Client: The target is a DUF4031 domain-containing protein from Pseudomonadota.

Target sequence: MAVYVDAAIWKWVGHRWCHLLADDTDELHRFAAQLGIKRSSYQGPPKTSAPHYDITGFERDRAVRLGAIECSREEIVAVFRRVRVPRGKMRR

Starting minibinder: SPVDAELDRLDRLVEETRASGSKAAVRALSRRLLHFTKTNRFTEAGFARFMNINEHIWELEILILHN

Predicted structure:
């Protein structure tokens, strides 16, 4: 079981931001809780197709120290496709 | 407000791009969102709309550009 981060490249509200994903949604929530990230920061079905959290560059650094895998763009795309719920199965 | 009007336009462009599947349109959306973020302040509700739009554009980048 693994958790993943991409590059913190987009800037918002004085911070750089990236995405935190995991192979398993329960693992994702447990890892995010360990980072001190509130469940309200979760983005996933039915709102978006792939379970993830939006995290800051500071949170990313902590995630990597706790064992999150740093992904290239191609690597995070593969994770996204692996964990996404097709839009036809989501409800809002 | 001008922020709300731009968010409304971004919402429409996201749906148009999803329907067209155009790579050029996705790239244009990504650039437009980036410029929008450099100059705007949001209410809490406006920030939530922005984050949702950003996540849809990220999804379109993955599905259309990296297909």

All structures and binding effects here are computed, not measured. How does F47W/I62N fare?

Consultant: Predicted affinity decreases. On binder helix 3, Phe47 normally rests against target Trp12 and Val13, and Ile62 against target Val77 and Phe80. The variant has no reliable placement, so either extra bulk at 47 or polarity at 62 could be responsible.

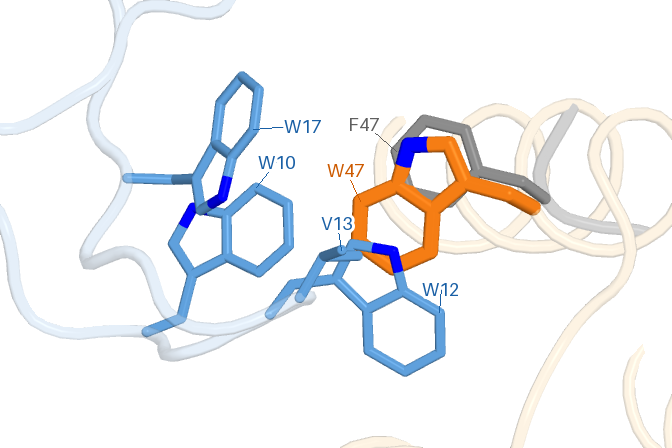
F47W on the earlier pose near target Trp12 and Val13, with the old side chain gray, the new one orange and target residues blue. Dashes in these pictures mark polar contacts in a single prediction; the text goes by what most predictions agree on, which may be fewer bonds.

Client: What about E55M/E59K?

Consultant: The modelled interaction gets weaker, with no dependable pose. In helix 3, Glu55 hydrogen-bonds to target His52, while Glu59 forms salt bridges with target Arg84 and Arg87. Methionine is a poor hydrogen-bond partner and lysine may repel the arginines, but their effects cannot be separated.

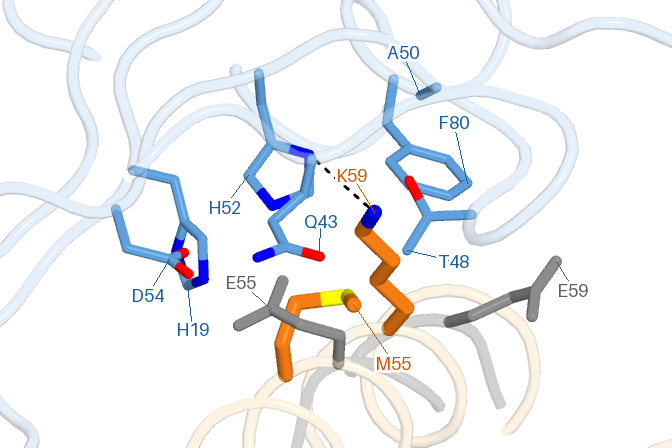
E55M/E59K with target Gln43, His52 and Phe80.

Client: And W58L alone?

Consultant: It scores below the start and cannot be placed reliably. Binder Trp58 nestles against target His19, Leu21, His52 and Phe80. Leucine is also hydrophobic, so this site probably needs the size and flat shape of the tryptophan ring.

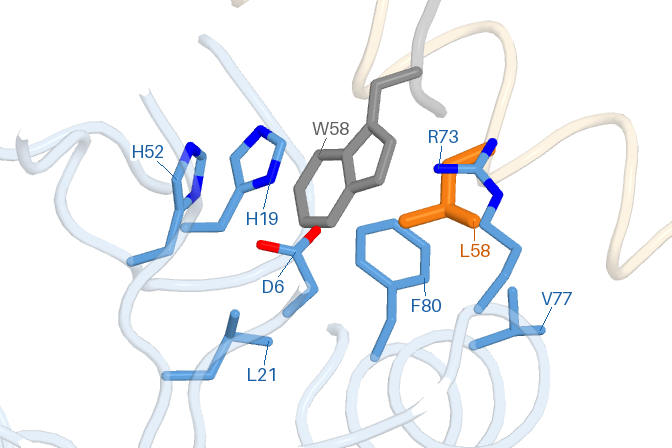
W58L among target His19, Leu21, His52 and Phe80.

Client: What does F42W/N52Q/W58P do?

Consultant: Predicted affinity falls, and the pose is uncertain. Originally, binder loop residue Phe42 leans on target Trp12, and binder Asn52 only grazes target Lys47. Proline removes the Trp58 ring and may distort helix 3, making it the likeliest cause.

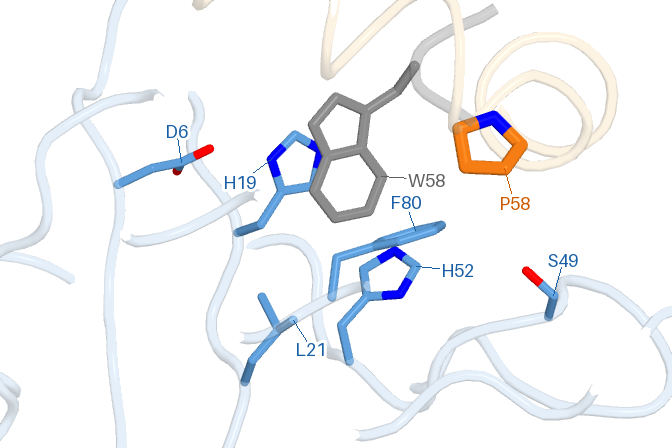
W58P on the earlier pose, near target His19, His52 and Phe80.

Client: How about F50W/W58Q/E59Y?

Consultant: This variant scores below the start, with no trustworthy pose. It enlarges binder Phe50 beside target Trp12, gives up the Trp58 ring, and removes the charge that pairs with target Arg84 and Arg87. Any of these could contribute.

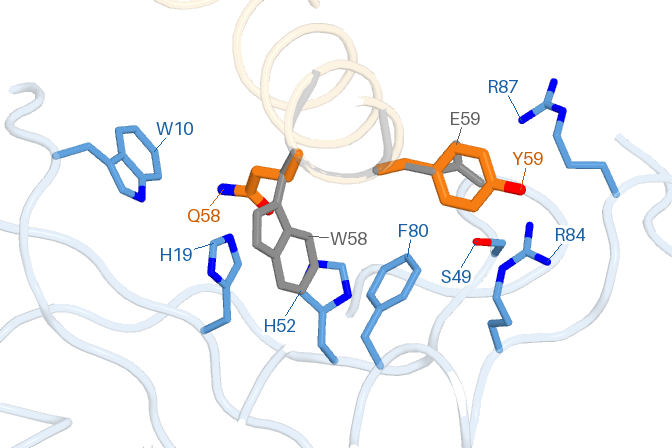
W58Q/E59Y on the earlier pose, with target His52, Phe80, Arg84 and Arg87.

Client: And F50D?

Consultant: The modelled interaction weakens. Phe50 on helix 3 lies against target Trp12. Where the aspartate ends up is unclear, but burying a negative charge against that ring is probably costly.

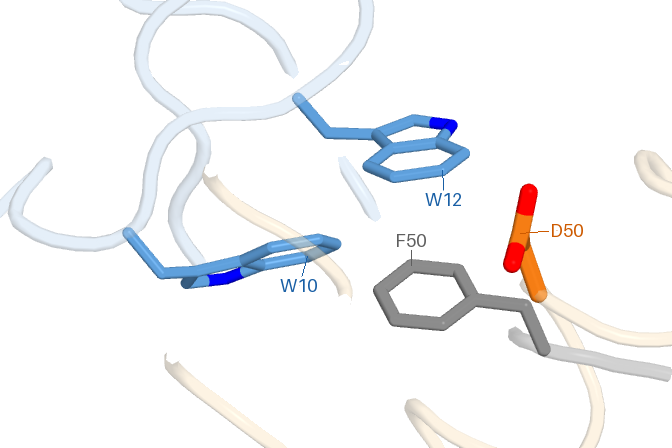
F50D on the earlier pose, beside target Trp10 and Trp12.

Client: What happens with M51A/E59W/E61Q?

Consultant: Predicted affinity decreases, and no clear pose emerges. Alanine shortens binder Met51, which touches target Asp54. The other replacements remove the charges by which helix 3 pairs with target Arg84 and Arg87 (Glu59) and Arg73 (Glu61), plausibly a poor trade on such a basic surface.

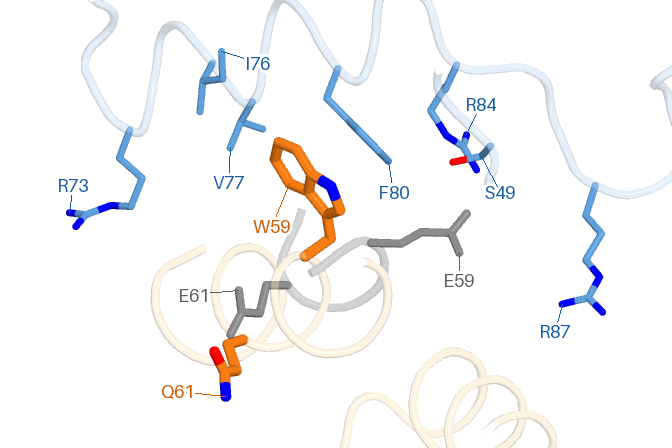
E59W/E61Q with target Arg73, Arg84 and Arg87.

Client: What of W58E/I62E/L63Y?

Consultant: It scores below the start and lacks a convincing placement. Binder Trp58 and Ile62 both cover target Phe80, a hydrophobic patch unlikely to welcome glutamates. The replacement of binder Leu63, which lies along target Arg84, may also matter.

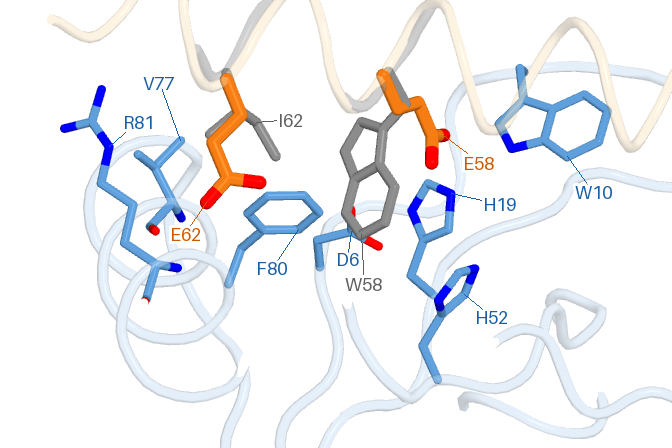
W58E/I62E on the earlier pose, near target His19, Val77 and Phe80.

Client: And T37I, in helix 2?

Consultant: The modelled interaction gets weaker, so the start remains the current lead. Binder Thr37 sits against target Trp12. Isoleucine is larger and lacks the hydroxyl, but without a reliable pose the cause stays open.

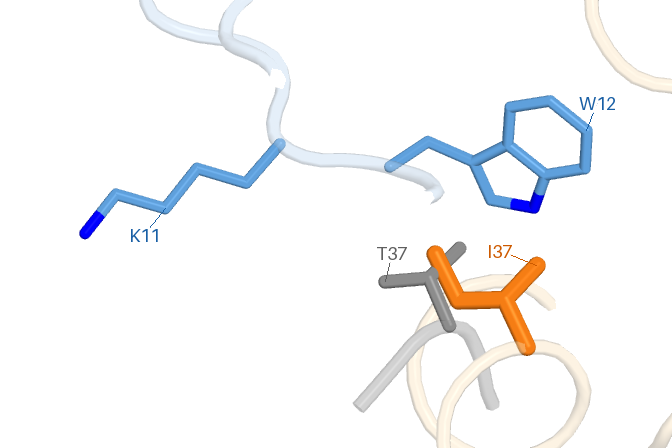
T37I beside target Lys11 and Trp12.

Client: How does F50V/H66Y compare?

Consultant: Predicted affinity increases, and this becomes the current lead. Binder Val50 keeps the contact with target Trp12. In the binder's terminal loop, Tyr66 lies against target Arg73 and Val77 as histidine does, though without its hydrogen bonds. Elsewhere, binder Glu15 gains a salt bridge to target Arg87, and binder His56 a hydrogen bond to the backbone of target Lys47. Neither replacement can be credited alone.

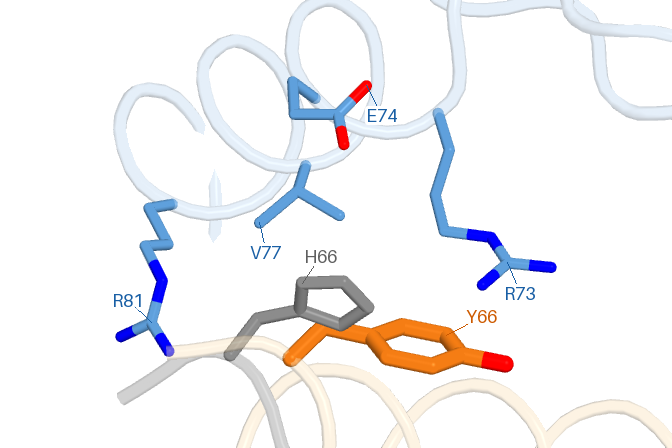
H66Y with target Arg73, Val77 and Arg81.

Client: What does Y66D do to that lead?

Consultant: The modelled interaction gets much stronger, making this the current lead. Asp66 trades the tyrosine's contacts for a salt bridge with target Arg81, and the binder shifts. On helix 2, Ser30, Leu33 and Leu34 now meet target Arg73, Trp10 and Ile9 respectively, while binder Thr37 and Phe42 stop packing against target Trp12. The gain may reflect both the charge pair and the new seating.

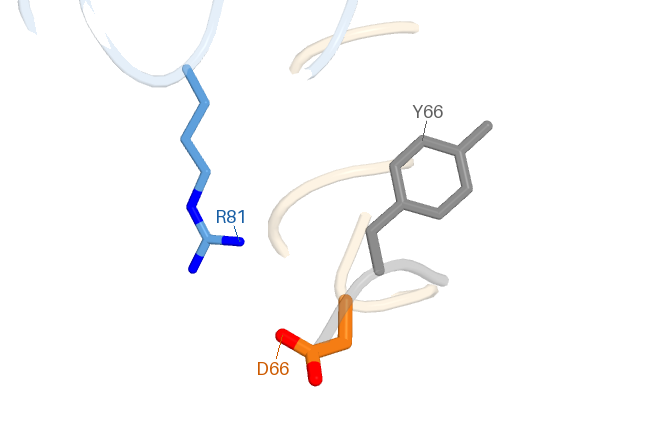
Y66D beside target Arg81, with the old binder laid onto the new pose.

Client: What about L34E/T37I/N67Q?

Consultant: Predicted affinity is about unchanged, so the current lead stays. Binder position 34 loses its hold on target Ile9 and Trp10, while Ile37 keeps threonine's contact with Trp10 and adds Ile9, perhaps compensating. Binder position 67 hardly reaches the target either way.

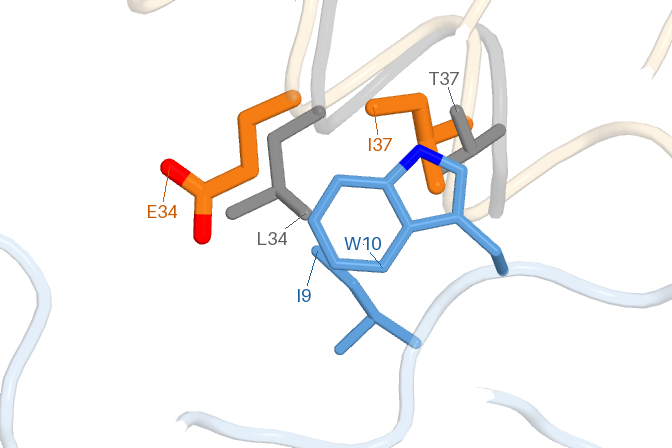
L34E/T37I near target Ile9 and Trp10, with the old binder laid onto the new pose.

Client: And E55S/D66Y?

Consultant: It scores about level with the current lead and is not kept. Binder Glu55 hydrogen-bonds to target Ser49 and Ala50, whereas Ser55 bonds to target Asp54. Tyr66 exchanges the salt bridge for contact with target Arg73 and Val77, and the binder shifts back onto target Trp12. The two arrangements seem comparably favorable.

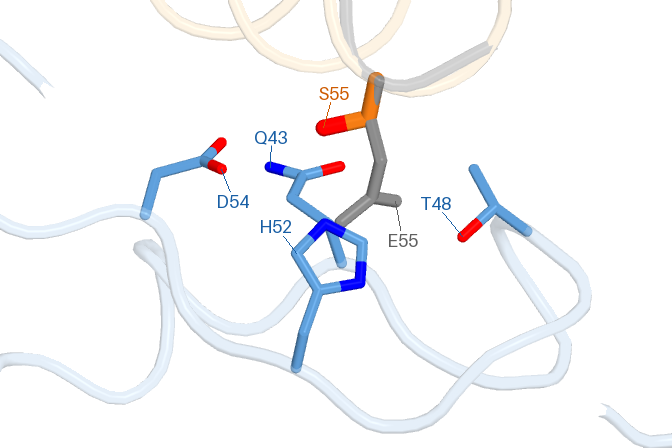
E55S near target Gln43 and Asp54, with the old binder laid onto the new pose.

Client: How about E55S/H56Q?

Consultant: The modelled interaction holds roughly steady, and the current lead stays. Binder Ser55 hydrogen-bonds to target His52 and Asp54, while position 56 makes little contact before or after. The binder again moves onto target Trp12, suggesting that serine encourages this shift even with Asp66 present.

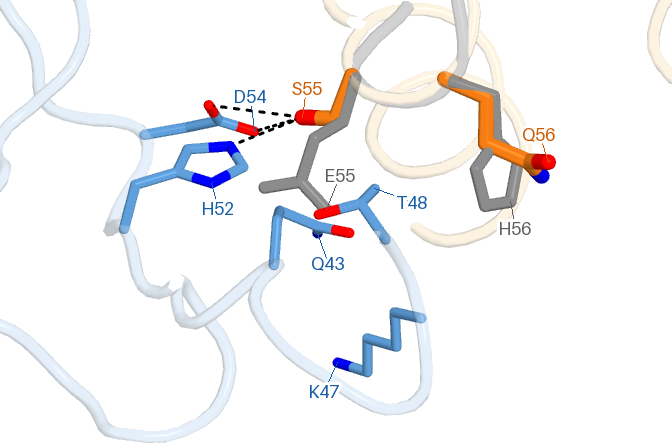
E55S/H56Q near target Lys47, His52 and Asp54, with the old binder laid onto the new pose.

Client: What does L33F do?

Consultant: Predicted affinity decreases. Binder Leu33 rests on target Trp10, but phenylalanine only brushes it, and binder Ser30 and Leu34 lose contacts too. The larger ring seems to fit poorly in this seating of helix 2.

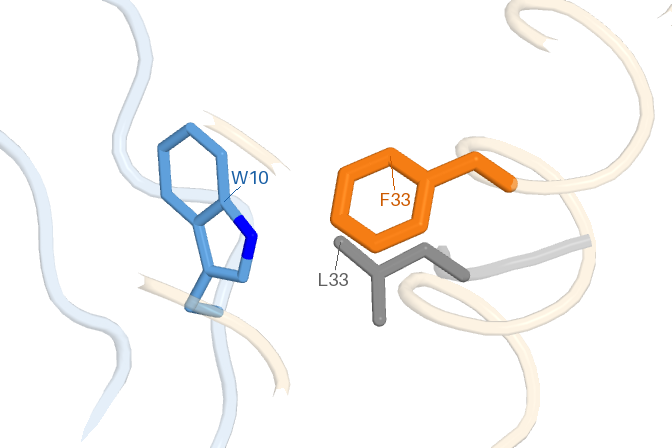
L33F beside target Trp10.

Client: And F47K?

Consultant: That scores below the current lead. Binder Phe47 sits among target Trp10, Trp12 and Trp17, whereas lysine touches target Trp12 and Val13 in a shifted pose. A flexible, charged chain is probably a poor substitute for a ring in this aromatic cluster.

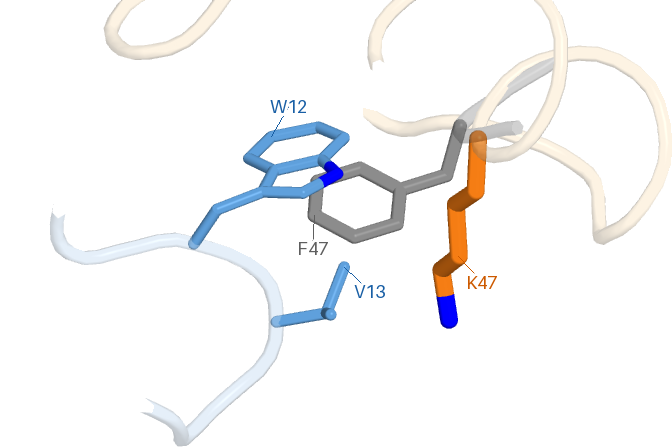
F47K near target Trp12 and Val13, with the old binder laid onto the new pose.

Client: What happens with L33I/E61L?

Consultant: The modelled interaction gets much weaker. Binder Ile33 still meets target Trp10, though binder Val50 no longer does, and Leu61 cannot keep the salt bridge to target Arg73. That lost charge pair is the likelier cause, but it is not isolated.

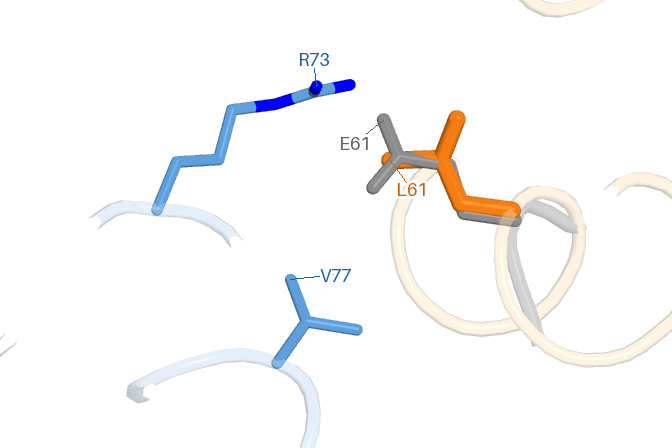
E61L with target Arg73 and Val77.

Client: How does L33F/E55S/D66Y fare?

Consultant: Predicted affinity increases, and this becomes the current lead. The binder shifts, bringing Thr37, Phe42 and Val50 onto target Trp12. Phe33 lies against target Trp10, Ser55 hydrogen-bonds to target His52, and Tyr66 gives up the salt bridge to cover target Arg73 and Val77. Since E55S/D66Y alone scores level, Phe33 appears to supply the gain, probably because this pose accommodates a ring that the previous one does not.

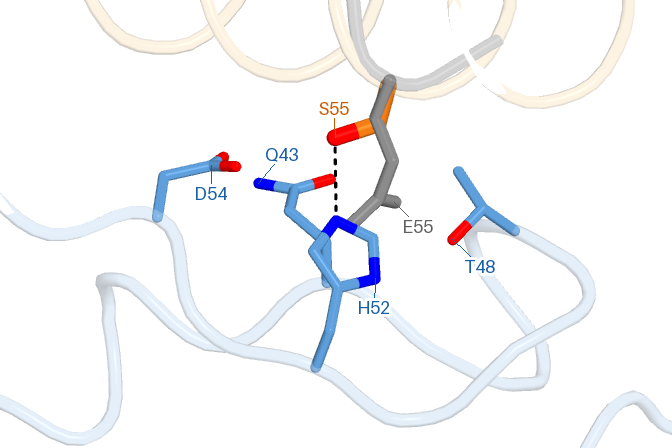
E55S near target Gln43, Thr48 and His52, with the old binder laid onto the new pose.

Client: And T37Y?

Consultant: It scores far below the current lead. Binder Tyr37 keeps threonine's contact with target Trp12 and adds packing and a hydrogen bond with target Trp10, while binder Ser55 loses touch with target Thr48. These contacts do not explain so large a drop, though crowding is possible.

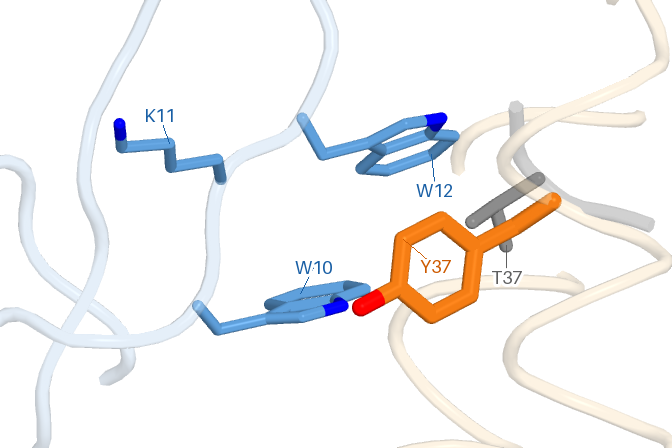
T37Y with target Trp10 and Trp12.

Client: Which design is best overall?

Consultant: The one carrying L33F/F50V/E55S/H66Y, with a confidently modelled interface and a predicted affinity far above the start's.

Its sequence: SPVDAELDRLDRLVEETRASGSKAAVRALSRRFLHFTKTNRFTEAGFARVMNINSHIWELEILILYN

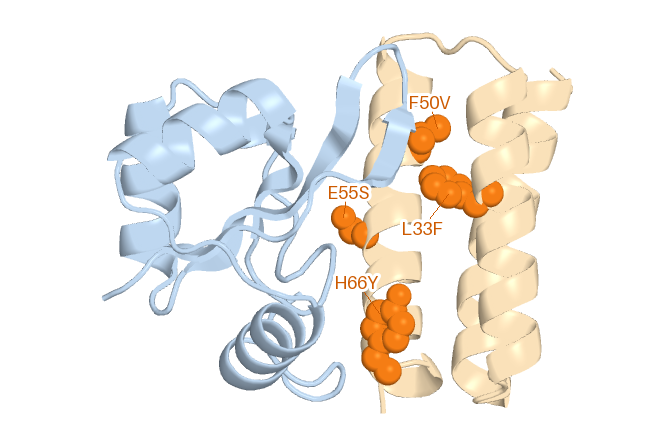
The final complex, with the target pale blue, the binder pale orange and side chains that differ from the start as orange spheres.

Client: What does this target want from a binder?

Consultant: The predictions favor an interface carried by helix 3, with tryptophan at 58 against target His19, Leu21, His52 and Phe80, and a hydrophobic Ile62 over target Val77 and Phe80. Target Trp10, Trp12 and Trp17 form another patch, suited to binder Phe33, Phe42, Phe47, Val50 and Met51, with a compact threonine at 37.

Around these patches, they favor acidic binder residues facing the target's arginines, such as Glu59 at Arg84 and Glu15 at Arg87. Binder Glu61 seems worth keeping, although its salt bridge is not seen in the final complex. Binder positions 33, 55 and 66 are best chosen together: leucine, glutamate and aspartate suit one pose, while phenylalanine, serine and tyrosine suit another that scores above it.

The predictions argue against leucine at 58, charge at 47 or 50, and tyrosine at 37. Less certainly, because those replacements come in combinations, they also disfavor proline at 58, polar residues at 58 or 62, and loss of the acid at 59.